The target is the HTH-type transcriptional regulator SarZ from Cytophagales.

Target sequence: MTNLKEDPGFQFYVASRLISQAYREPLEELGLTYPQYLVMLVLWEKDGQMVSQIGEKLQLDSGTLTPLLKRLESVNLVKRVRSEVDERKVEIELTYPGKSLQSKAQHITEKINGFFNTWDEKQFNQLNLFMEKLINDFKPNLK

Starting nanobody, numbered sequentially along the chain: EVQLVESGGGLVQAGGSLRLSCVASGITLGGKIMAWYRQPPGNERDWVATIVFDITSYADSVKGRFTVSRDNAKNTLYLQMNSLEPEDTATYYCWDLFNDIWGQGTLVTVSS

Co-folded model of the target and the binder:
């Protein structure tokens, strides 16, 4: 029998569920779902990206990403703009309301960061390195 | 459990004004990000206006004539429509992004 506390798959499942729960109230107050929030985070960091670039950063395929973008466009948080470099390509840009929403989202970062108050910088950096390795090891084997 | 109810539609002559209301029924919405759409007879729904917290935005066809506002105490979204034109004839819907719900609509008819 597998010891669940020694099973990384089970531990990740529990951690992911708890982290999602921590986002629920702040995201409801912001008015975005978690996937919508992630799209906005990518654009707040760098505005004007192609759908493929956003998908690569979020590890999402176009079938998942396109409906998210349509929802955000439907409320004028983002807009689709034809690229000046390659007119076949569509870039996603923030609107003024989309840019202004970033300030309302700051409290989410603060609240989530508070859960790591007992972690020192080294522990937090190690966590990120382990997560990156986990993602990289699983990703090629599941495609 | 959450419903949006639009009201305030009716028949008005060109140049007139109407104010539409969208009230959440049941429980209070977290409706920070909401929009007005309209569907002209026989056509698709068109975006009219959006409110994101305090920030508003408008379709070009209604800028300067329509104003969206919100009364948080009444949990009500408003659309003030001035200088109405026959082209504004449509069923008007409010929509809440977070809950992904539409109201049933209120008909506005602008006669020439």
């Amino acid at each position: 029998m597998t010891n669940l506390k020694e099973d990384p798959g089970f531990q990740f499942y529990v951690a992911s569920r708890l982290i999602s729960q921590a986002y629920r109230e702040p995201l409801e107050e912001l008015g975005l779902t978690y996937p919508q929030y992630l799209v906005m985070l990518v654009l707040w960091e760098k505005d004007g990206q192609m759908v493929s670039q956003i998908g690569e950063k979020l590890q999402l395929d176009s079938g998942t990403l396109t409906p998210l973008l349509k929802r955000l466009e439907s409320v004028n948080l983002v807009k689709r703009v034809r690229s000046e470099v390659d007119e076949r390509k569509v870039e996603i840009e923030l609107t003024y309301p989309g840019k202004s929403l970033q300030s309302k989202a700051q409290h989410i970062t603060e609240k989530i960061n508070g859960f790591f108050n007992t972690w020192d910088e080294k522990q937090f950096n190690q966590l990120n390195l382990f997560m990156e390795k986990l993602i990289n090891d699983f990703k090629p084997n599941l495609k | 459990e959450v419903q949006l109810v639009e009201s305030g539609g009716g028949l008005v002559q060109a140049g007139g004004s109407l104010r539409l209301s969208c009230v959440a029924s049941g429980i209070t919405l977290g409706g920070k990000i909401m929009a007005w759409y309209r569907q002209p007879p026989g056509n698709e729904r068109d975006w009219v206006a959006t409110i994101v917290f305090d920030i508003t935005s408008y379709a070009d066809s209604v800028k300067g004539r329509f104003t969206v506002s919100r009364d948080n105490a009444k949990n009500t979204l408003y659309l003030q429509m001035n200088s109405l034109e026959p082209e504004d004839t449509a069923t008007y819907y409010c929509w809440d992004l977070f809950n992904d719900i539409w109201g049933q609509g209120t008909l506005v008819t602008v006669s020439s």

All structures and binding outcomes described here are computational predictions, not measurements.

## Step 1: Across the CDRs

The substitutions K32H, I55L, L97F and F98N together put the nanobody far behind the starting design in the prediction. In that first template, Lys32 (CDR1) touches target Leu30 and Ile55 (CDR2) meets target Tyr96 and Pro97. In CDR3, Leu97 rests on target Arg71 and Val75, and Phe98 on target Glu28, Gly31 and Leu32. The variant cannot be placed reliably, and no single substitution can be blamed. The template stays.

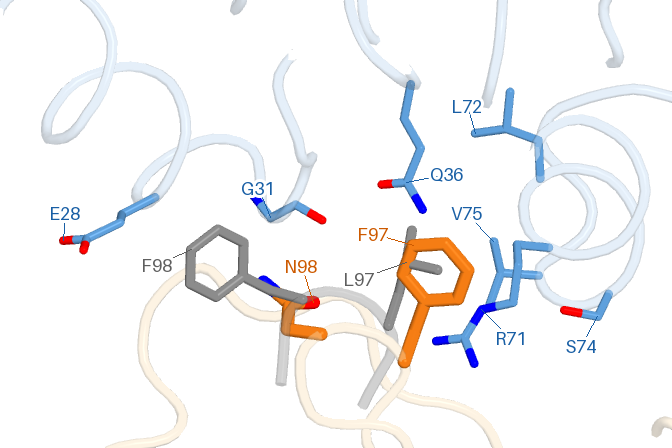
L97F and F98N near target Glu28, Gly31, Arg71 and Val75, with old side chains gray, new ones orange and target residues blue. Each close-up shows one of several predicted models, with close polar atoms joined by dashes; some don't hold up in repeat predictions, and the text doesn't count them.

## Step 2: Position 98

With F98N alone, the nanobody is predicted to bind far worse. A small polar amide replaces the ring that lay against target Glu28, Gly31 and Leu32, and no dependable binding arrangement emerges. This template, which is retained, appears to rely on that aromatic packing.

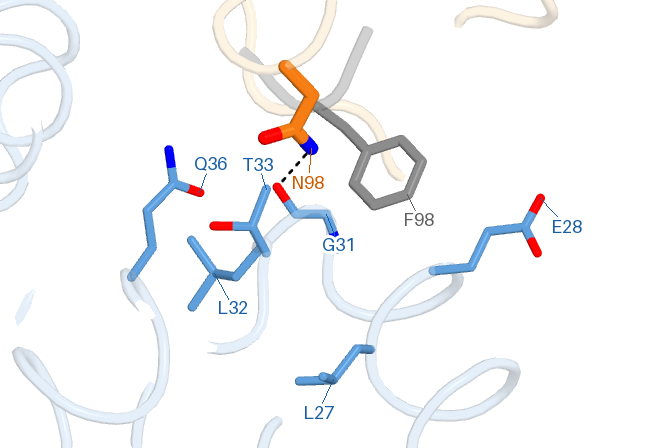
F98N beside target Glu28, Gly31, Leu32 and Gln36.

## Step 3: CDR2 and CDR3

Combining F53H, I55V, F98N and D100G gives a design that comes out ahead in the prediction. Like the phenylalanine before it, His53 lies against target Leu30 and Lys104. It gives up target Leu101, but its polar ring hydrogen-bonds to the target backbone at Glu29 and Leu30. Val55 keeps target Tyr96 and trades Pro97 for Ser100. Asn98 hydrogen-bonds to target Gln36, while Gly100 forfeits the aspartate's salt bridge to target Arg71.

F98N was harmful alone, so its effect seems to depend on the accompanying substitutions, though none can be credited individually. All four enter the new template.

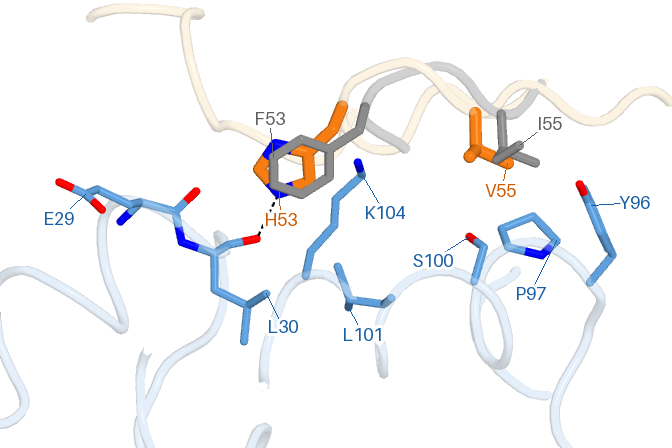
F53H and I55V with target Glu29, Leu30, Tyr96, Ser100 and Lys104.

## Step 4: Position 33

I33A makes the nanobody far less likely to bind, by the model. Ile33 in CDR1 covers a nonpolar patch formed by target Gly31, Val75 and Leu77. Alanine's methyl group is probably too short to fill that space, and the variant has no convincing position on the target. Ile33 is kept.

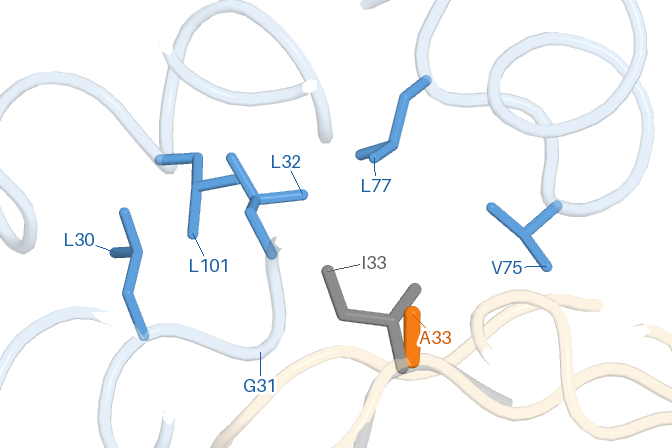
I33A overlaid on the template's pose, near target Gly31, Val75 and Leu77.

## Step 5: Position 57

Predicted binding is much worse after S57I in CDR2. Ser57 hydrogen-bonds to target Asn76 and touches target Pro97. Isoleucine preserves the proline contact but has no hydroxyl, so the lost hydrogen bond is the likely cost. The template keeps serine.

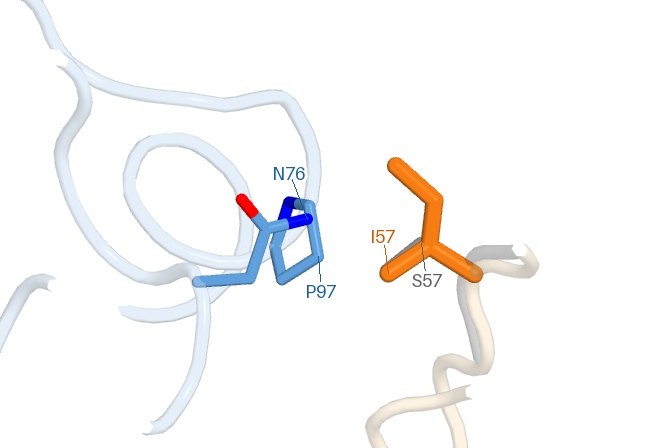
S57I next to target Asn76 and Pro97.

## Step 6: Position 95

The W95H variant falls far behind in the prediction. Trp95 in CDR3 both leans on target Ser74 and hydrogen-bonds to it, whereas the histidine variant yields no trustworthy complex. Histidine can also donate a hydrogen bond, but its smaller ring may lack the reach and surface of the indole. Trp95 stays.

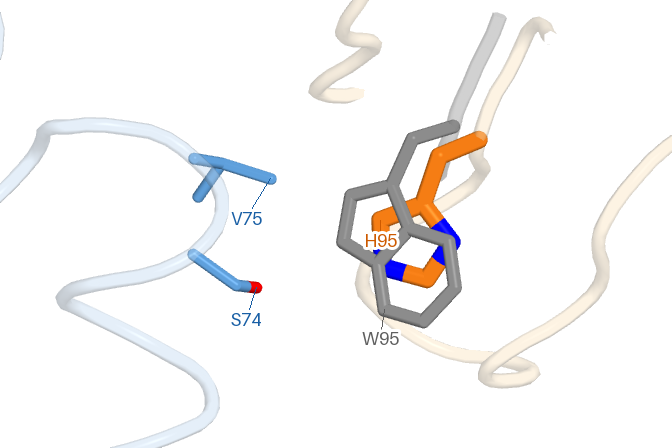
W95H with target Ser74 and Val75.

## Step 7: CDR1 and CDR2

Made together, M34T, V52F, H53F and V55L are predicted to weaken binding greatly. In the template, Met34 has no lasting target contact, Val52 sits against target Pro97 and Leu101, His53 bonds to the target backbone, and Val55 touches target Tyr96 and Ser100.

The variant's contacts cannot be assigned reliably. Crowding by Phe52 or Leu55, loss of histidine's hydrogen bonds and a disturbed nanobody core at Thr34 are all plausible, but cannot be separated. The template is unchanged.

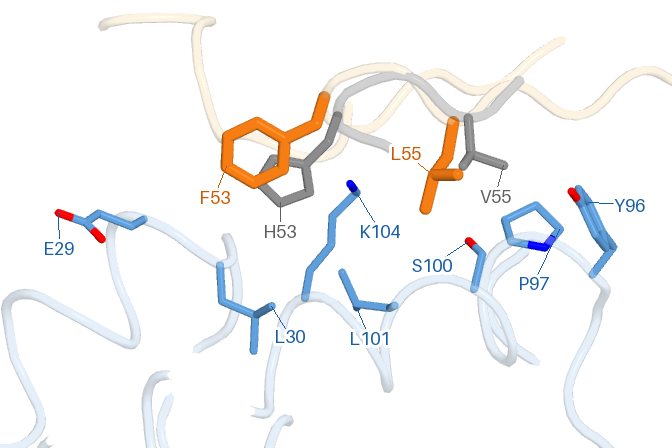
V55L and H53F overlaid on the template's pose, near target Leu30, Tyr96, Ser100 and Lys104.

## Step 8: Position 99

With N99L in CDR3, the nanobody is predicted to bind better. Asparagine and leucine both only graze target Arg71, so the contacts do not explain why the nonpolar residue is preferred. Leu99 joins the template.

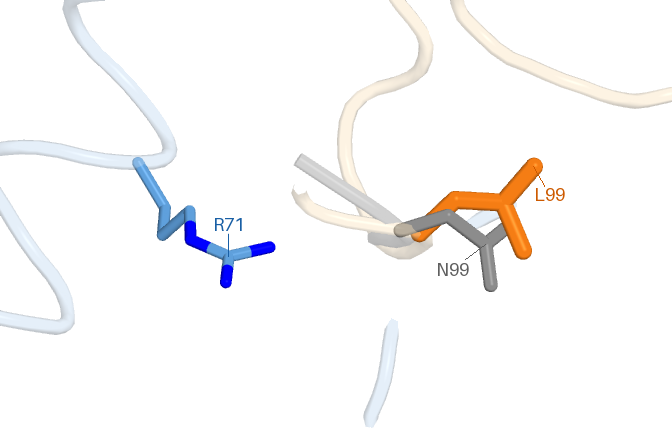
N99L near target Arg71.

## Step 9: Position 53

By the model, H53G leaves the design much less likely to bind. The template's His53 hydrogen-bonds to the backbone of target Leu30 and packs against that residue and target Lys104. Glycine retains only a glancing contact with Lys104, and neighbouring binder Val52 loses target Leu77. This part of CDR2 seems to need a substantial side chain, and His53 is retained.

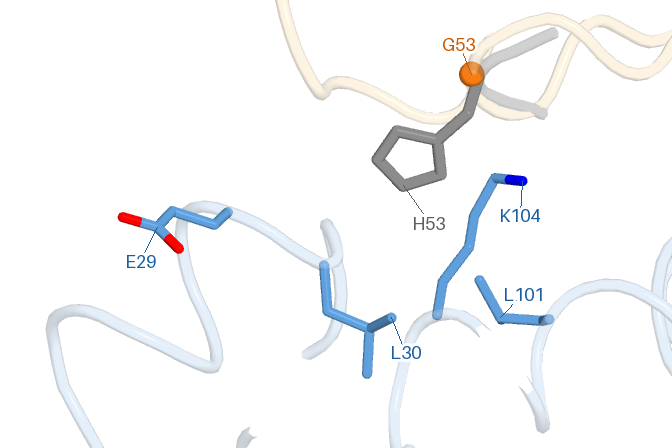
H53G beside target Glu29, Leu30, Leu101 and Lys104.

## Step 10: Position 50

T50S in CDR2 moves the design ahead in the prediction. Serine keeps threonine's hydrogen bond to the backbone of target Val75 but, lacking the methyl group, no longer packs against that residue. Elsewhere, binder Lys32 gains contact with target Glu29 and Gly31, while binder Val55 loses target Ser100. The smaller side chain may let the nanobody settle more favorably. Ser50 is carried forward.

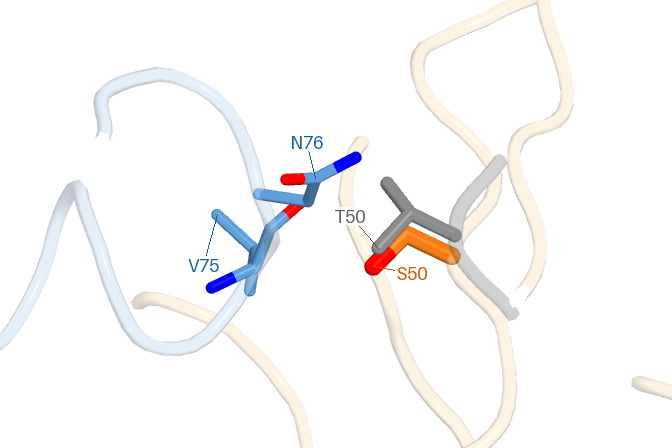
T50S with target Val75 and Asn76.

## Step 11: Position 29

L29F comes out about level with the template in the prediction. Neither leucine nor phenylalanine at this CDR1 position engages the target steadily, which fits the neutral result. Binder Lys32 loses target Glu29 at little apparent cost. The template keeps Leu29.

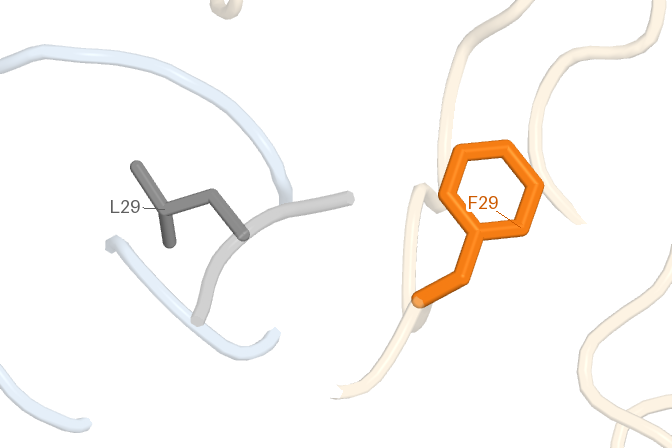
L29F with the template overlaid on the variant's pose and no target residue close enough to draw.

## Step 12: CDR1 and CDR3

A variant carrying T28G, L29M, I33L and L97M is predicted to bind far worse. Binder Thr28 and Leu29 have no persistent target contacts. Binder Ile33, however, covers target Gly31, Val75 and Leu77, and binder Leu97 lies against target Gln36, Arg71 and Val75. No reliable complex emerges. Reshaping both side chains around Val75 may spoil the fit, although no substitution is isolated here. None is adopted.

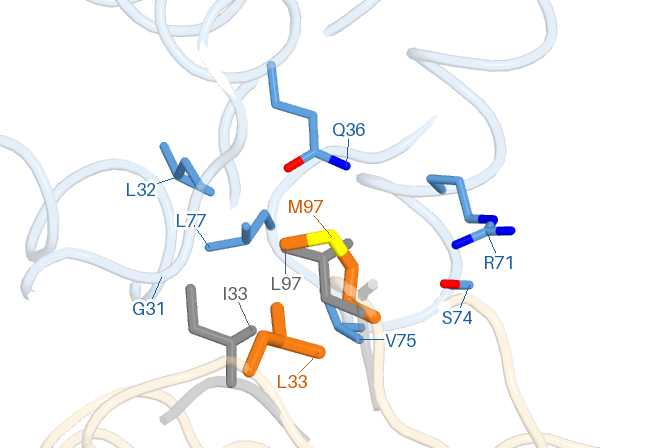
L97M and I33L overlaid on the template's pose, near target Gly31, Gln36, Arg71, Val75 and Leu77.

## Step 13: Position 97

L97Y puts the design behind in the prediction. Tyrosine keeps leucine's contacts, including the backbone hydrogen bond to target Arg71, and adds packing against target Leu32 and a hydrogen bond to target Gln36. Yet in CDR1, Lys32 loses target Gly31, Ile33 loses target Leu77 and Ala35 loses target Val75, even as Ser50 in CDR2 gains packing on Val75. The larger ring probably shifts CDR1 away, so that local gains are outweighed by losses elsewhere. Leu97 stays.

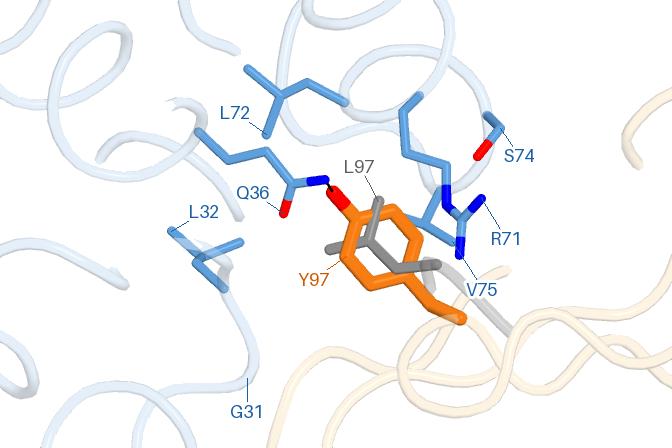
L97Y among target Leu32, Gln36, Arg71 and Val75.

## Step 14: Position 52

Binding becomes far less likely with V52S, by the model. Val52 in CDR2 nestles against target Leu77 and Pro97, both nonpolar. A small hydroxyl side chain is presumably a poor match for that surface, and the variant finds no well-defined placement. Valine is kept.

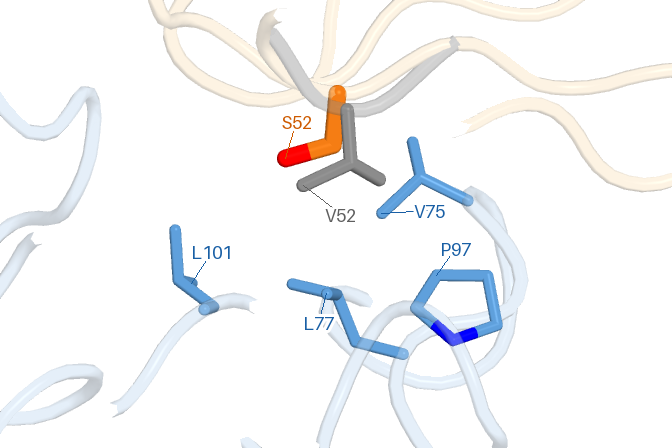
V52S overlaid on the template's pose, near target Leu77, Pro97 and Leu101.

## Step 15: Position 98 revisited

N98D trails the template by a wide margin in the prediction. Asn98 hydrogen-bonds to target Gln36 and to the backbone of target Gly31, while the variant's position on the target is uncertain. Aspartate is similar in size, but its charged side chain cannot donate hydrogen bonds and is costly to bury, either of which could explain the result. Asn98 remains.

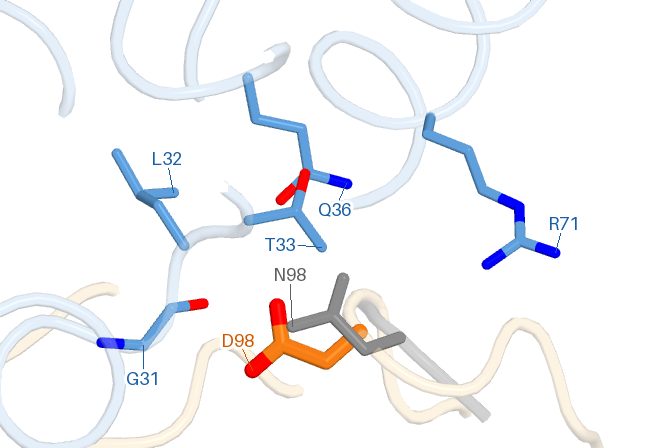
N98D overlaid on the template's pose, near target Gly31 and Gln36.

## The resulting design

The best design carries T50S, F53H, I55V, F98N, N99L and D100G. It is predicted to bind far better than the starting nanobody, with a confidently modelled interface.

Final sequence: EVQLVESGGGLVQAGGSLRLSCVASGITLGGKIMAWYRQPPGNERDWVASIVHDVTSYADSVKGRFTVSRDNAKNTLYLQMNSLEPEDTATYYCWDLNLGIWGQGTLVTVSS

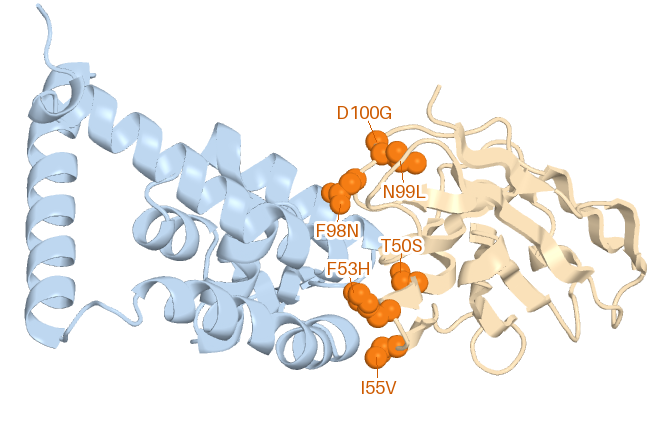
The final complex, with the target pale blue, the nanobody pale orange and side chains that differ from the start as orange spheres.

Against SarZ, the predictions favor branched nonpolar side chains of moderate size over target Val75, Leu77 and Pro97, supplied by binder Ile33, Val52 and Leu97. Around these they favor neutral hydrogen-bonding residues: Ser50 for the backbone of target Val75, His53 for the backbone of target Leu30, Ser57 for target Asn76 and Trp95 for target Ser74. Binder Asn98 suits target Gly31 and Gln36, but is favored only in the company of other substitutions.

The predictions argue against shrinking binder positions 33, 53 or 95, making 52 small and polar, replacing the hydroxyl at 57 with nonpolar bulk, or placing a negative charge at 98. They also disfavor a bulky ring at 97, where new contacts appear to come at the expense of those in CDR1.